# Side-chain changes in a nanobody against a Gaiella cupin

The target is a cupin domain-containing protein from Gaiella sp.

Target sequence, possibly one domain of the protein: MSYKALDADEMNVTWGTFRMVRHELGGTAFGLNQIDFPPYKVGPEHDEMQSGQEEIYYCISGSGTLTIDGDPVELRPGRYILVSPDAKRHPEAGEDGMSFICAGGVPGGVYEPWVPPEE

Starting nanobody, numbered sequentially along the chain: QVQLQESGGGLVQAGGSLRLSCAASGRISIIYMMGWFRQAPGTEREFVAAIDLSDGDTYYADSVKGRFTISIDKAKNTVYLQMNSLKPEDTAVYYCAALRFTSHGNLLEYWGQGTQVTVSS

A model of the two together, with the target as the first chain:
Amino acid sequence: MSYKALDADEMNVTWGTFRMVRHELGGTAFGLNQIDFPPYKVGPEHDEMQSGQEEIYYCISGSGTLTIDGDPVELRPGRYILVSPDAKRHPEAGEDGMSFICAGGVPGGVYEPWVPPEE
Amino acid sequence: QVQLQESGGGLVQAGGSLRLSCAASGRISIIYMMGWFRQAPGTEREFVAAIDLSDGDTYYADSVKGRFTISIDKAKNTVYLQMNSLKPEDTAVYYCAALRFTSHGNLLEYWGQGTQVTVSS
Repeated sequence: MSYKALDADEMNVTWGTFRMVRHELGGTAFGLNQIDFPPYKVGPEHDEMQSGQEEIYYCISGSGTLTIDGDPVELRPGRYILVSPDAKRHPEAGEDGMSFICAGGVPGGVYEPWVPPEE
Repeated sequence: QVQLQESGGGLVQAGGSLRLSCAASGRISIIYMMGWFRQAPGTEREFVAAIDLSDGDTYYADSVKGRFTISIDKAKNTVYLQMNSLKPEDTAVYYCAALRFTSHGNLLEYWGQGTQVTVSS
């Protein structure tokens, strides 16, 4: 039996705002990223139909909103939000920014890390 | 389906400058961010710089802040990395990358083939 433990500040920040937690730990069973938005940062709207993943969002610190199919839902420490693959969603950080995690997996399926399509 | 083509790599003396270009083609409308990564022999690929296409926000690794500047010409779908005050430690293969608007539980990345930058002392 073995394990790996890392603090967030021991992980690489990629693309400016992402820590790829699953990748850094070497996990293979589900997706997990930590995202740190500066104040008022707006993430683009998207769905997860290509991946088929349901996702759970959880706010570590700060606060913001996860707008889901046009419905603004507060994202704050202590709140968990499950989002189905077909829902359109986007996060927005509040005045203090927002550090949050997003976990993802395919209902009834096996997690496959992203591989770019051929071409 | 996004294709990325880097150019502009080469040999330069320490203290010099070099400008990398990355032209994107294919399904451009799905791209959230474009950026640059680098990999030296025997190391893992590391983040260098990125630009958010929706709002123009830029992000830099600490090791390059103040020396490198990322920019975009949206009309040409081309991202540039201006590298100034180059050091031998900047020697690496530089990869252009695009981030499709991402699954927050997973990152959907497209990669170019890489261009070599060599900084001699």

All structures and binding effects described here are inferred by computation, not observed in experiments.

1. H104F replaces a CDR3 histidine that rests against the target's Ile35, Tyr57, Pro91, Phe100 and Cys102. The variant is predicted to bind better and becomes the working design. Phenylalanine keeps the backbone hydrogen bond to target Asn33 and most of the packing, adding contacts that include target Phe18, Phe37 and His46. A larger, nonpolar ring probably suits this mostly hydrophobic pocket.

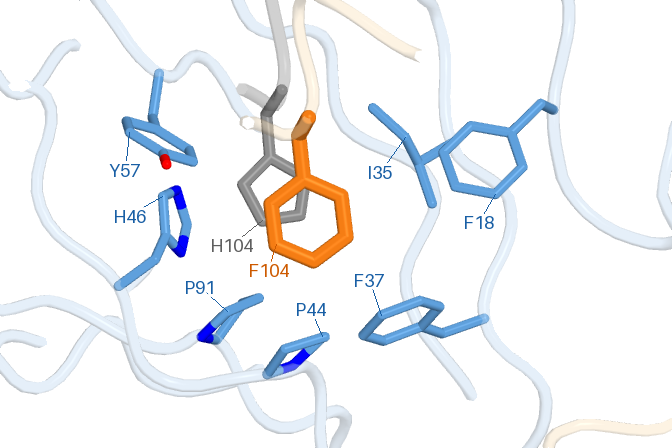
H104F, with the old side chain gray, the new one orange, and target residues including Phe18, Ile35 and Phe37 blue. Dashes in these pictures mark polar contacts in a single prediction; only those that persist from model to model count as bonds in the text.

2. Y59F/A97Y/F104I changes the binder's Tyr59 (CDR2), which hydrogen-bonds to target Lys41, Ala97 (CDR3), which touches target Trp15, and the pocket residue Phe104. Predicted affinity is far lower, and no reliable binding geometry emerges. The lost hydroxyl, added bulk and missing pocket ring could each contribute.

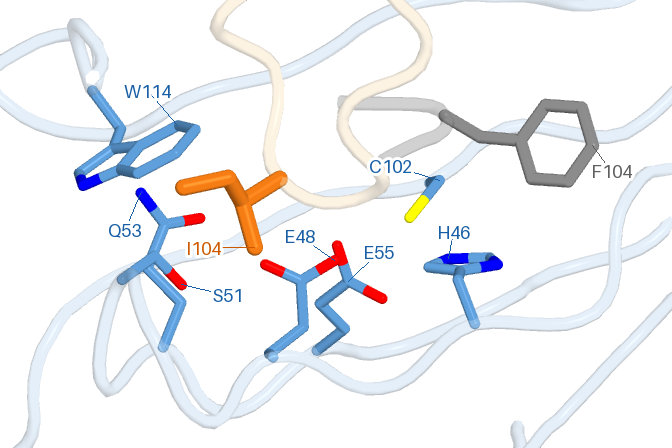
F104I, overlaid on the earlier design's pose, with target His46, Glu48, Glu55 and Cys102.

3. L108H exchanges a CDR3 leucine lying against target Pro116. Predicted binding is essentially unchanged, and the working design stands. Histidine meets the same proline, so this contact seems not to require an aliphatic side chain.

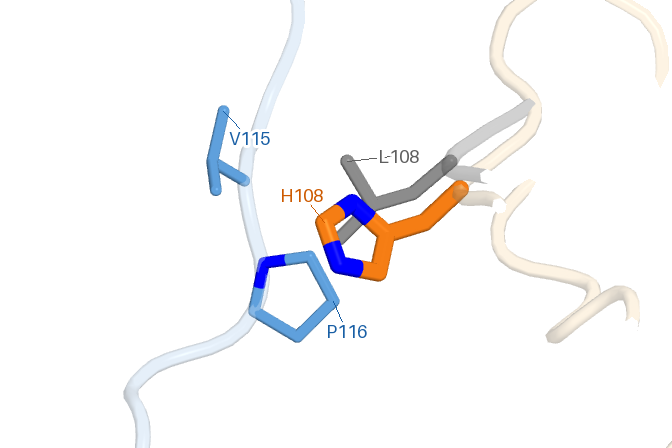
L108H beside target Val115 and Pro116.

4. Y32G/L107R/E109V alters the binder's Tyr32 (CDR1), which touches target Phe18 and Pro44, Leu107 (CDR3), which touches target Phe18 and Met20, and Glu109 (CDR3), which hydrogen-bonds to target Trp15. Together the changes are predicted to destabilize the complex severely. The nanobody shifts, glycine makes no lasting contact, arginine leaves target Met20, and valine cannot form the hydrogen bond. A charge on a nonpolar surface may add to the cost, but the effects cannot be separated.

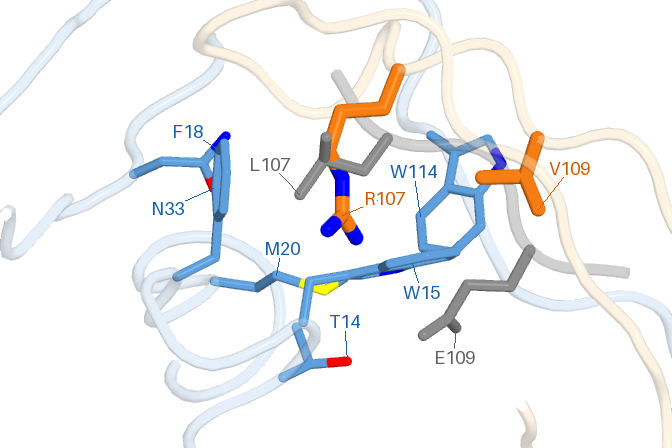
L107R and E109V with target Trp15, Phe18 and Met20.

5. D57Y removes a CDR2 aspartate that forms a salt bridge with target Lys41. Predicted affinity holds level, and the change is not kept. Tyrosine leans on target Pro38, while binder Tyr59 loses its hydrogen bond to the lysine. The binder's Asp52 and Asp55 also pair with that lysine, which may cushion the loss.

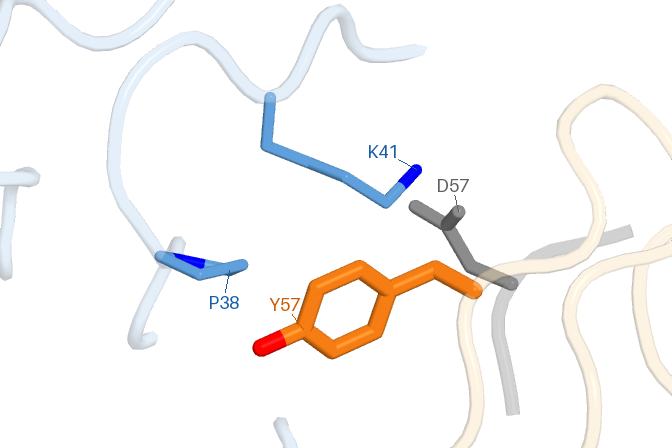
D57Y near target Pro38 and Lys41.

6. A97I enlarges the binder alanine at the base of CDR3 that touches target Trp15. This is predicted to diminish binding. Isoleucine still contacts the tryptophan, and binder Leu107 and Glu109 gain contacts with target Trp114. These contacts do not explain the decline, though a branched side chain may crowd Trp15.

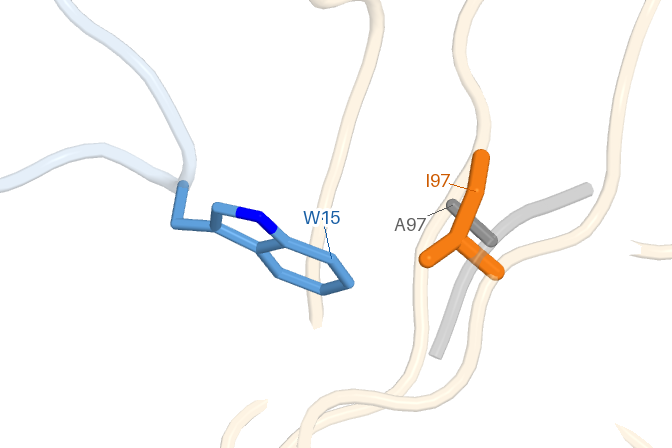
A97I next to target Trp15.

7. F101I replaces a CDR3 ring lying on target Pro44 and His46. The variant is predicted to bind about as well and is not adopted. Isoleucine only grazes that loop, but binder Arg100 and Ser103 gain hydrogen bonds to target Gln50 and Glu48, possibly compensating.

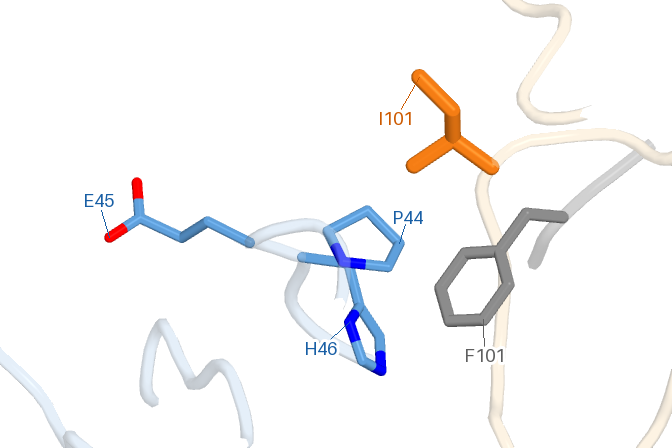
F101I with target Pro44, Glu45 and His46.

8. D57T again changes the CDR2 aspartate paired with target Lys41. No appreciable effect on binding is predicted, so aspartate stays. Threonine merely brushes target Pro38 and Lys41. As with tyrosine, the result suggests that this particular salt bridge is dispensable.

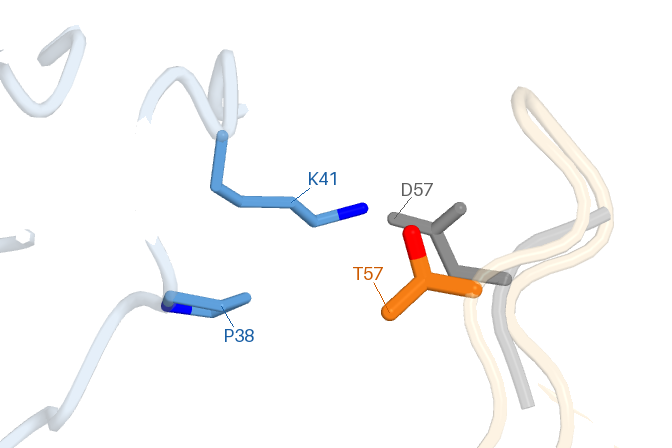
D57T with target Pro38 and Lys41.

9. G105S adds a side chain to a CDR3 glycine in faint contact with target Gly31, Asn33, Glu55 and Cys102. The change is predicted to stabilize the complex and enters the working design. Serine fits against target Gly31, Cys102 and Ala103, hydrogen-bonds to target Gln53 and Glu55, and pairs its backbone with that of target Leu32. It probably occupies space that glycine leaves empty.

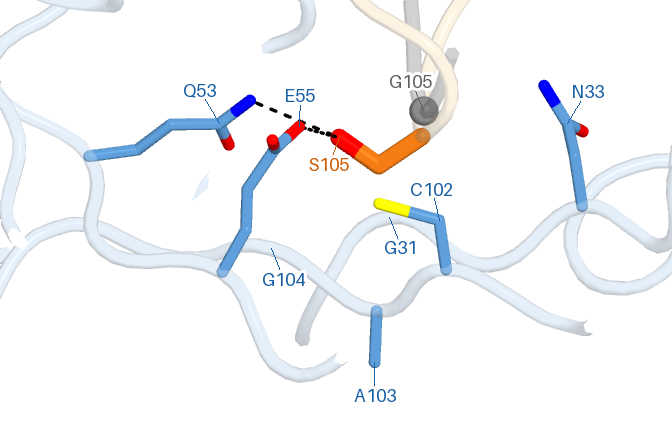
G105S among target Gly31, Gln53, Glu55, Cys102 and Ala103.

10. G35V substitutes a CDR1 glycine that scarcely reaches target Trp15. The variant is predicted to bind far worse. Valine touches the tryptophan, but the binder's framework Phe37 loses it, and binder Phe47 loses target Thr14. Glycine apparently leaves room that the indole ring needs to seat properly.

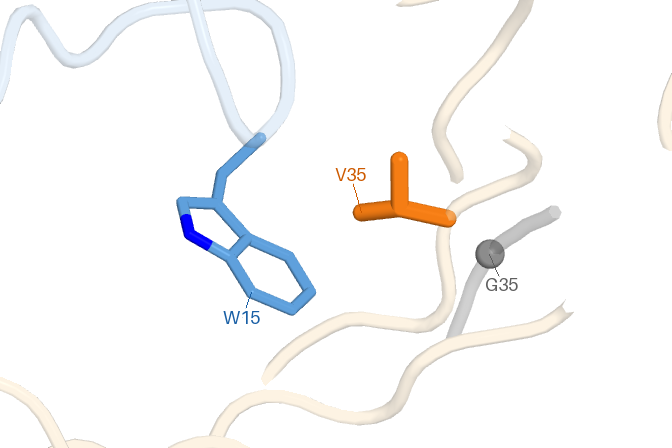
G35V beside target Trp15.

11. A97W puts the largest side chain in place of the binder alanine against target Trp15. Predicted affinity is much lower. The new tryptophan finds no stable contact with the target, binder Leu99 loses target Trp15, and binder Phe47 and Tyr59 lose target Gly16. Taken with isoleucine, this suggests that extra volume here disturbs the fit of the target's ring.

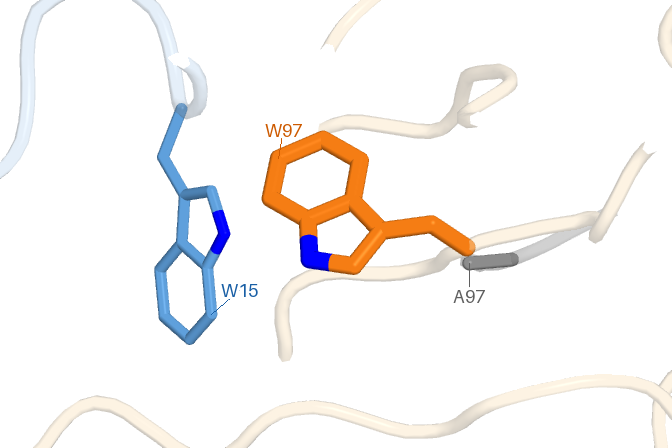
A97W with target Trp15.

12. Y59N/S103Y/S105T changes the binder's Tyr59, which lies on target Gly16 and Thr17 and bonds to target Lys41, and the CDR3 residues Ser103 and Ser105. Both serines hydrogen-bond to target Gln53, and Ser105 also to target Glu55 and Leu32. The combination is predicted to diminish binding. Asparagine retains only target Gly16, tyrosine rests on target Glu48, and threonine loses the bonds to Glu55 and Leu32. The thinner hydrogen bonding may be responsible, though no one change is isolated.

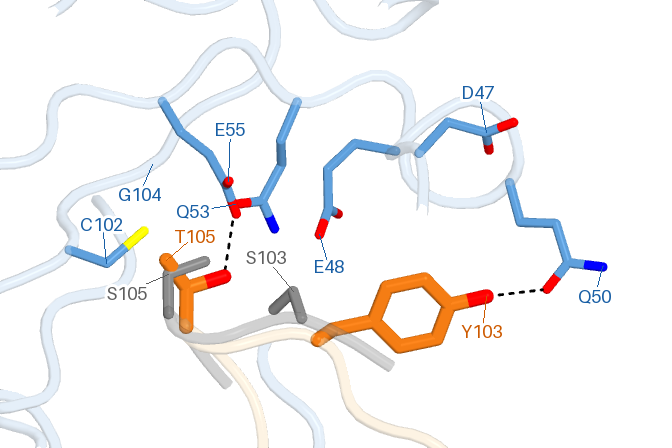
S105T and S103Y with target Glu48, Gln53, Glu55 and Cys102.

13. R100L removes the charge from a CDR3 arginine resting on target Pro116. Predicted affinity is about the same, and arginine is retained. Leucine covers the same proline, suggesting that the contact depends little on charge.

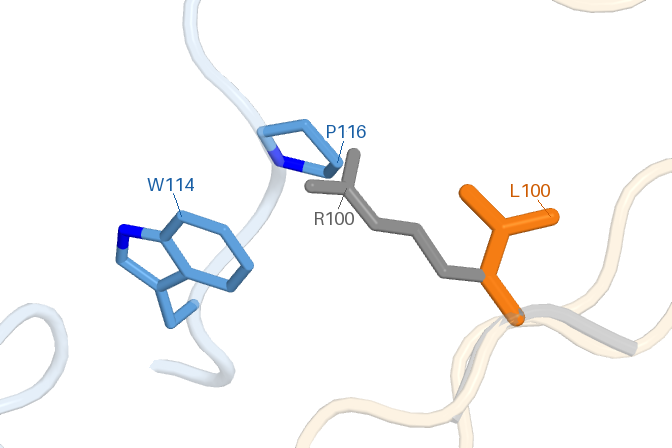
R100L near target Trp114 and Pro116.

14. Y32N/S105L/L108H replaces the binder's Tyr32, on target Pro44, Ser105, bonded to target Leu32, Gln53 and Glu55, and Leu108, on target Pro116. The set is predicted to boost binding, and all three changes pass into the working design. Asn32 and His108 make no persistent target contact. Leu105 gives up the serine's bonds but nestles against target Gly31, Leu32, Glu55, Cys102, Ala103 and Gly104, its backbone bonding to target Asn33. Fuller packing is a plausible reason, although this variant does not isolate the leucine.

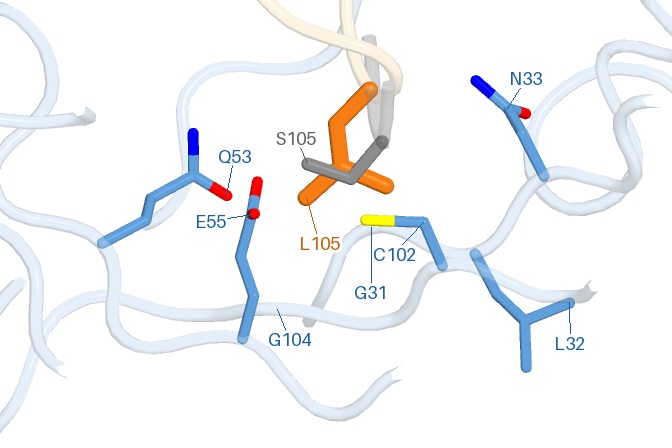
S105L among target Gly31, Leu32, Asn33, Glu55 and Cys102.

15. L99W/T102E/F104I alters three CDR3 residues: Leu99 on target Trp15, Thr102 skimming target His46, Asp47 and Glu48, and Phe104 in the pocket. The changes are predicted to destabilize the complex greatly, and no dependable pose is found. Crowding of the tryptophan, repulsion by the acidic loop and an underfilled pocket are all possible. Both variants carrying F104I fare this way, but each has other changes.

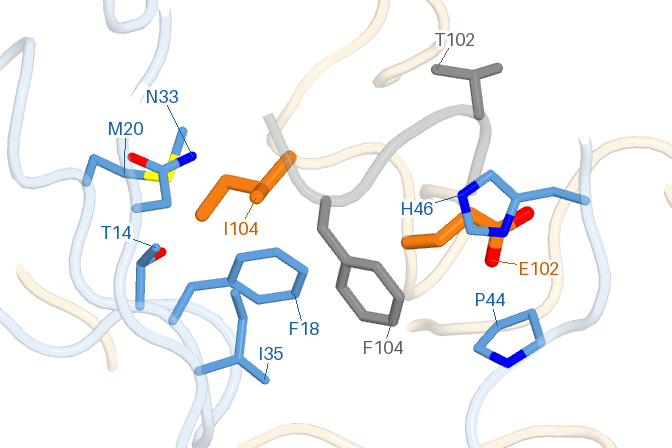
F104I and T102E, overlaid on the earlier design's pose, with target Phe18, Ile35, Pro44 and His46.

16. S103G removes a CDR3 hydroxyl that now hydrogen-bonds to target Glu48. Binding is predicted to be little affected, and serine remains. Glycine makes only glancing contact, and binder Leu105 loses its backbone bond to target Asn33. Neither bond appears decisive.

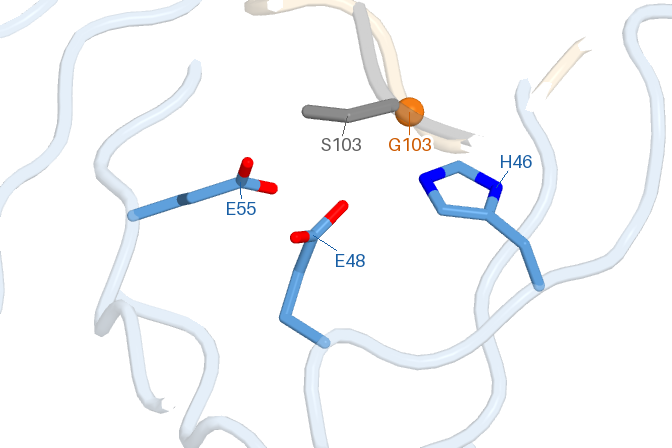
S103G with target His46, Glu48 and Glu55.

17. T102I/F104H/L105P changes the binder's Thr102, loosely touching the loop around target Asp47, Phe104 in the hydrophobic pocket, and Leu105 against target Gly31 and Cys102. The variant is predicted to bind worse. Isoleucine reaches target Phe37 and Pro44, and proline keeps most of the leucine's contacts, but histidine trades the pocket for a hydrogen bond to target Glu48. Losing that packing would fit the first variant's result, though the other changes may contribute.

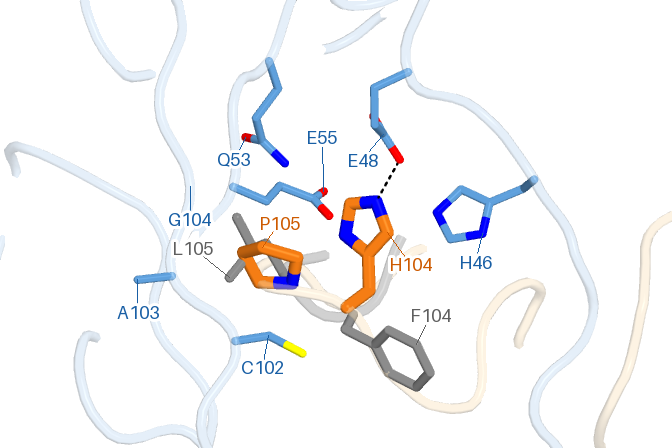
F104H and L105P with target His46, Glu48, Glu55 and Cys102.

18. L105G removes the CDR3 side chain lodged against target Gly31, Leu32, Glu55 and Cys102 through Gly104. Predicted affinity is far lower. Glycine is left in faint contact with target Asn33, Glu55 and Tyr111. This single change shows that the leucine matters in the model, probably by filling the site and perhaps by steadying the loop.

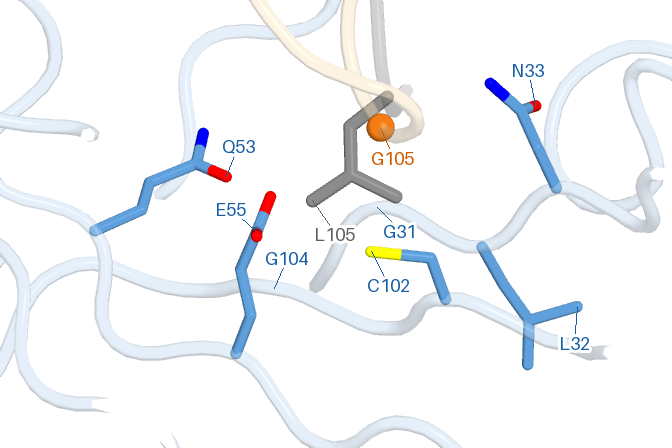
L105G with target Gly31, Leu32, Glu55 and Cys102.

19. E109N shortens and neutralizes the CDR3 glutamate that touches and hydrogen-bonds to target Trp15. Predicted binding stays about level, and the change is not kept. Asparagine preserves both interactions, so a neutral hydrogen-bond acceptor seems sufficient.

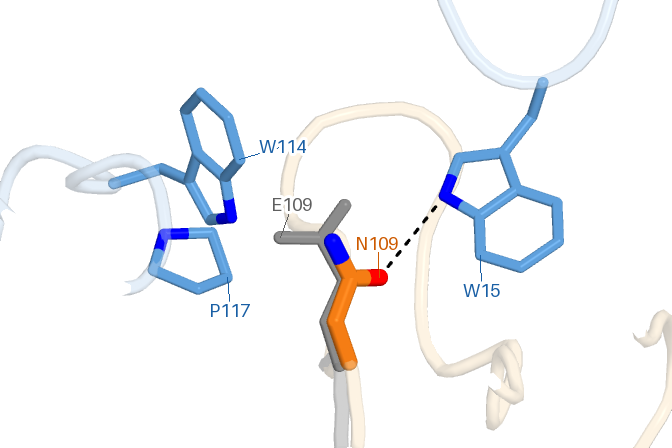
E109N with target Trp15, Trp114 and Pro117.

The best design overall is variant 14, which carries Y32N/H104F/G105L/L108H relative to the start. It is predicted to bind far better than the starting nanobody, with a confidently modelled interface.

Final sequence: QVQLQESGGGLVQAGGSLRLSCAASGRISIINMMGWFRQAPGTEREFVAAIDLSDGDTYYADSVKGRFTISIDKAKNTVYLQMNSLKPEDTAVYYCAALRFTSFLNLHEYWGQGTQVTVSS

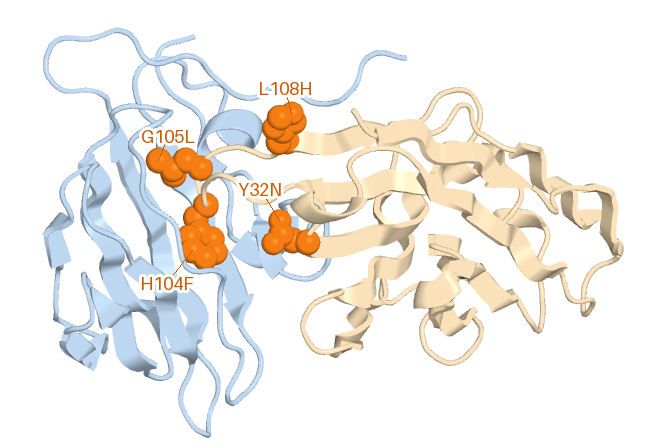
The final complex, with the target pale blue, the binder pale orange and side chains that differ from the start as orange spheres.

For this target, the predictions favor a CDR3 with two adjacent hydrophobic anchors. Binder position 104 does best with phenylalanine, among target Phe18, Ile35, Phe37, Pro91 and Phe100. Position 105 needs a side chain to fill the space by target Gly31 and Cys102: serine improves on glycine, and the best design has leucine.

The predictions also favor leaving room for target Trp15. The binder surrounds it with Met33, Phe37, Phe47, Ala50 and Leu99 and offers a hydrogen-bond acceptor at 109, while small residues are preferred at 35 and 97. Binder Tyr59, the CDR2 aspartates facing target Lys41, and Leu107 on target Phe18 and Met20 extend the interface, although their individual importance is less certain. Binder positions 57, 100, 101, 103 and 108 tolerate the single substitutions tried without predicted gain. The changes to avoid are added bulk at 35 or 97, histidine or possibly isoleucine at 104, and glycine at 105.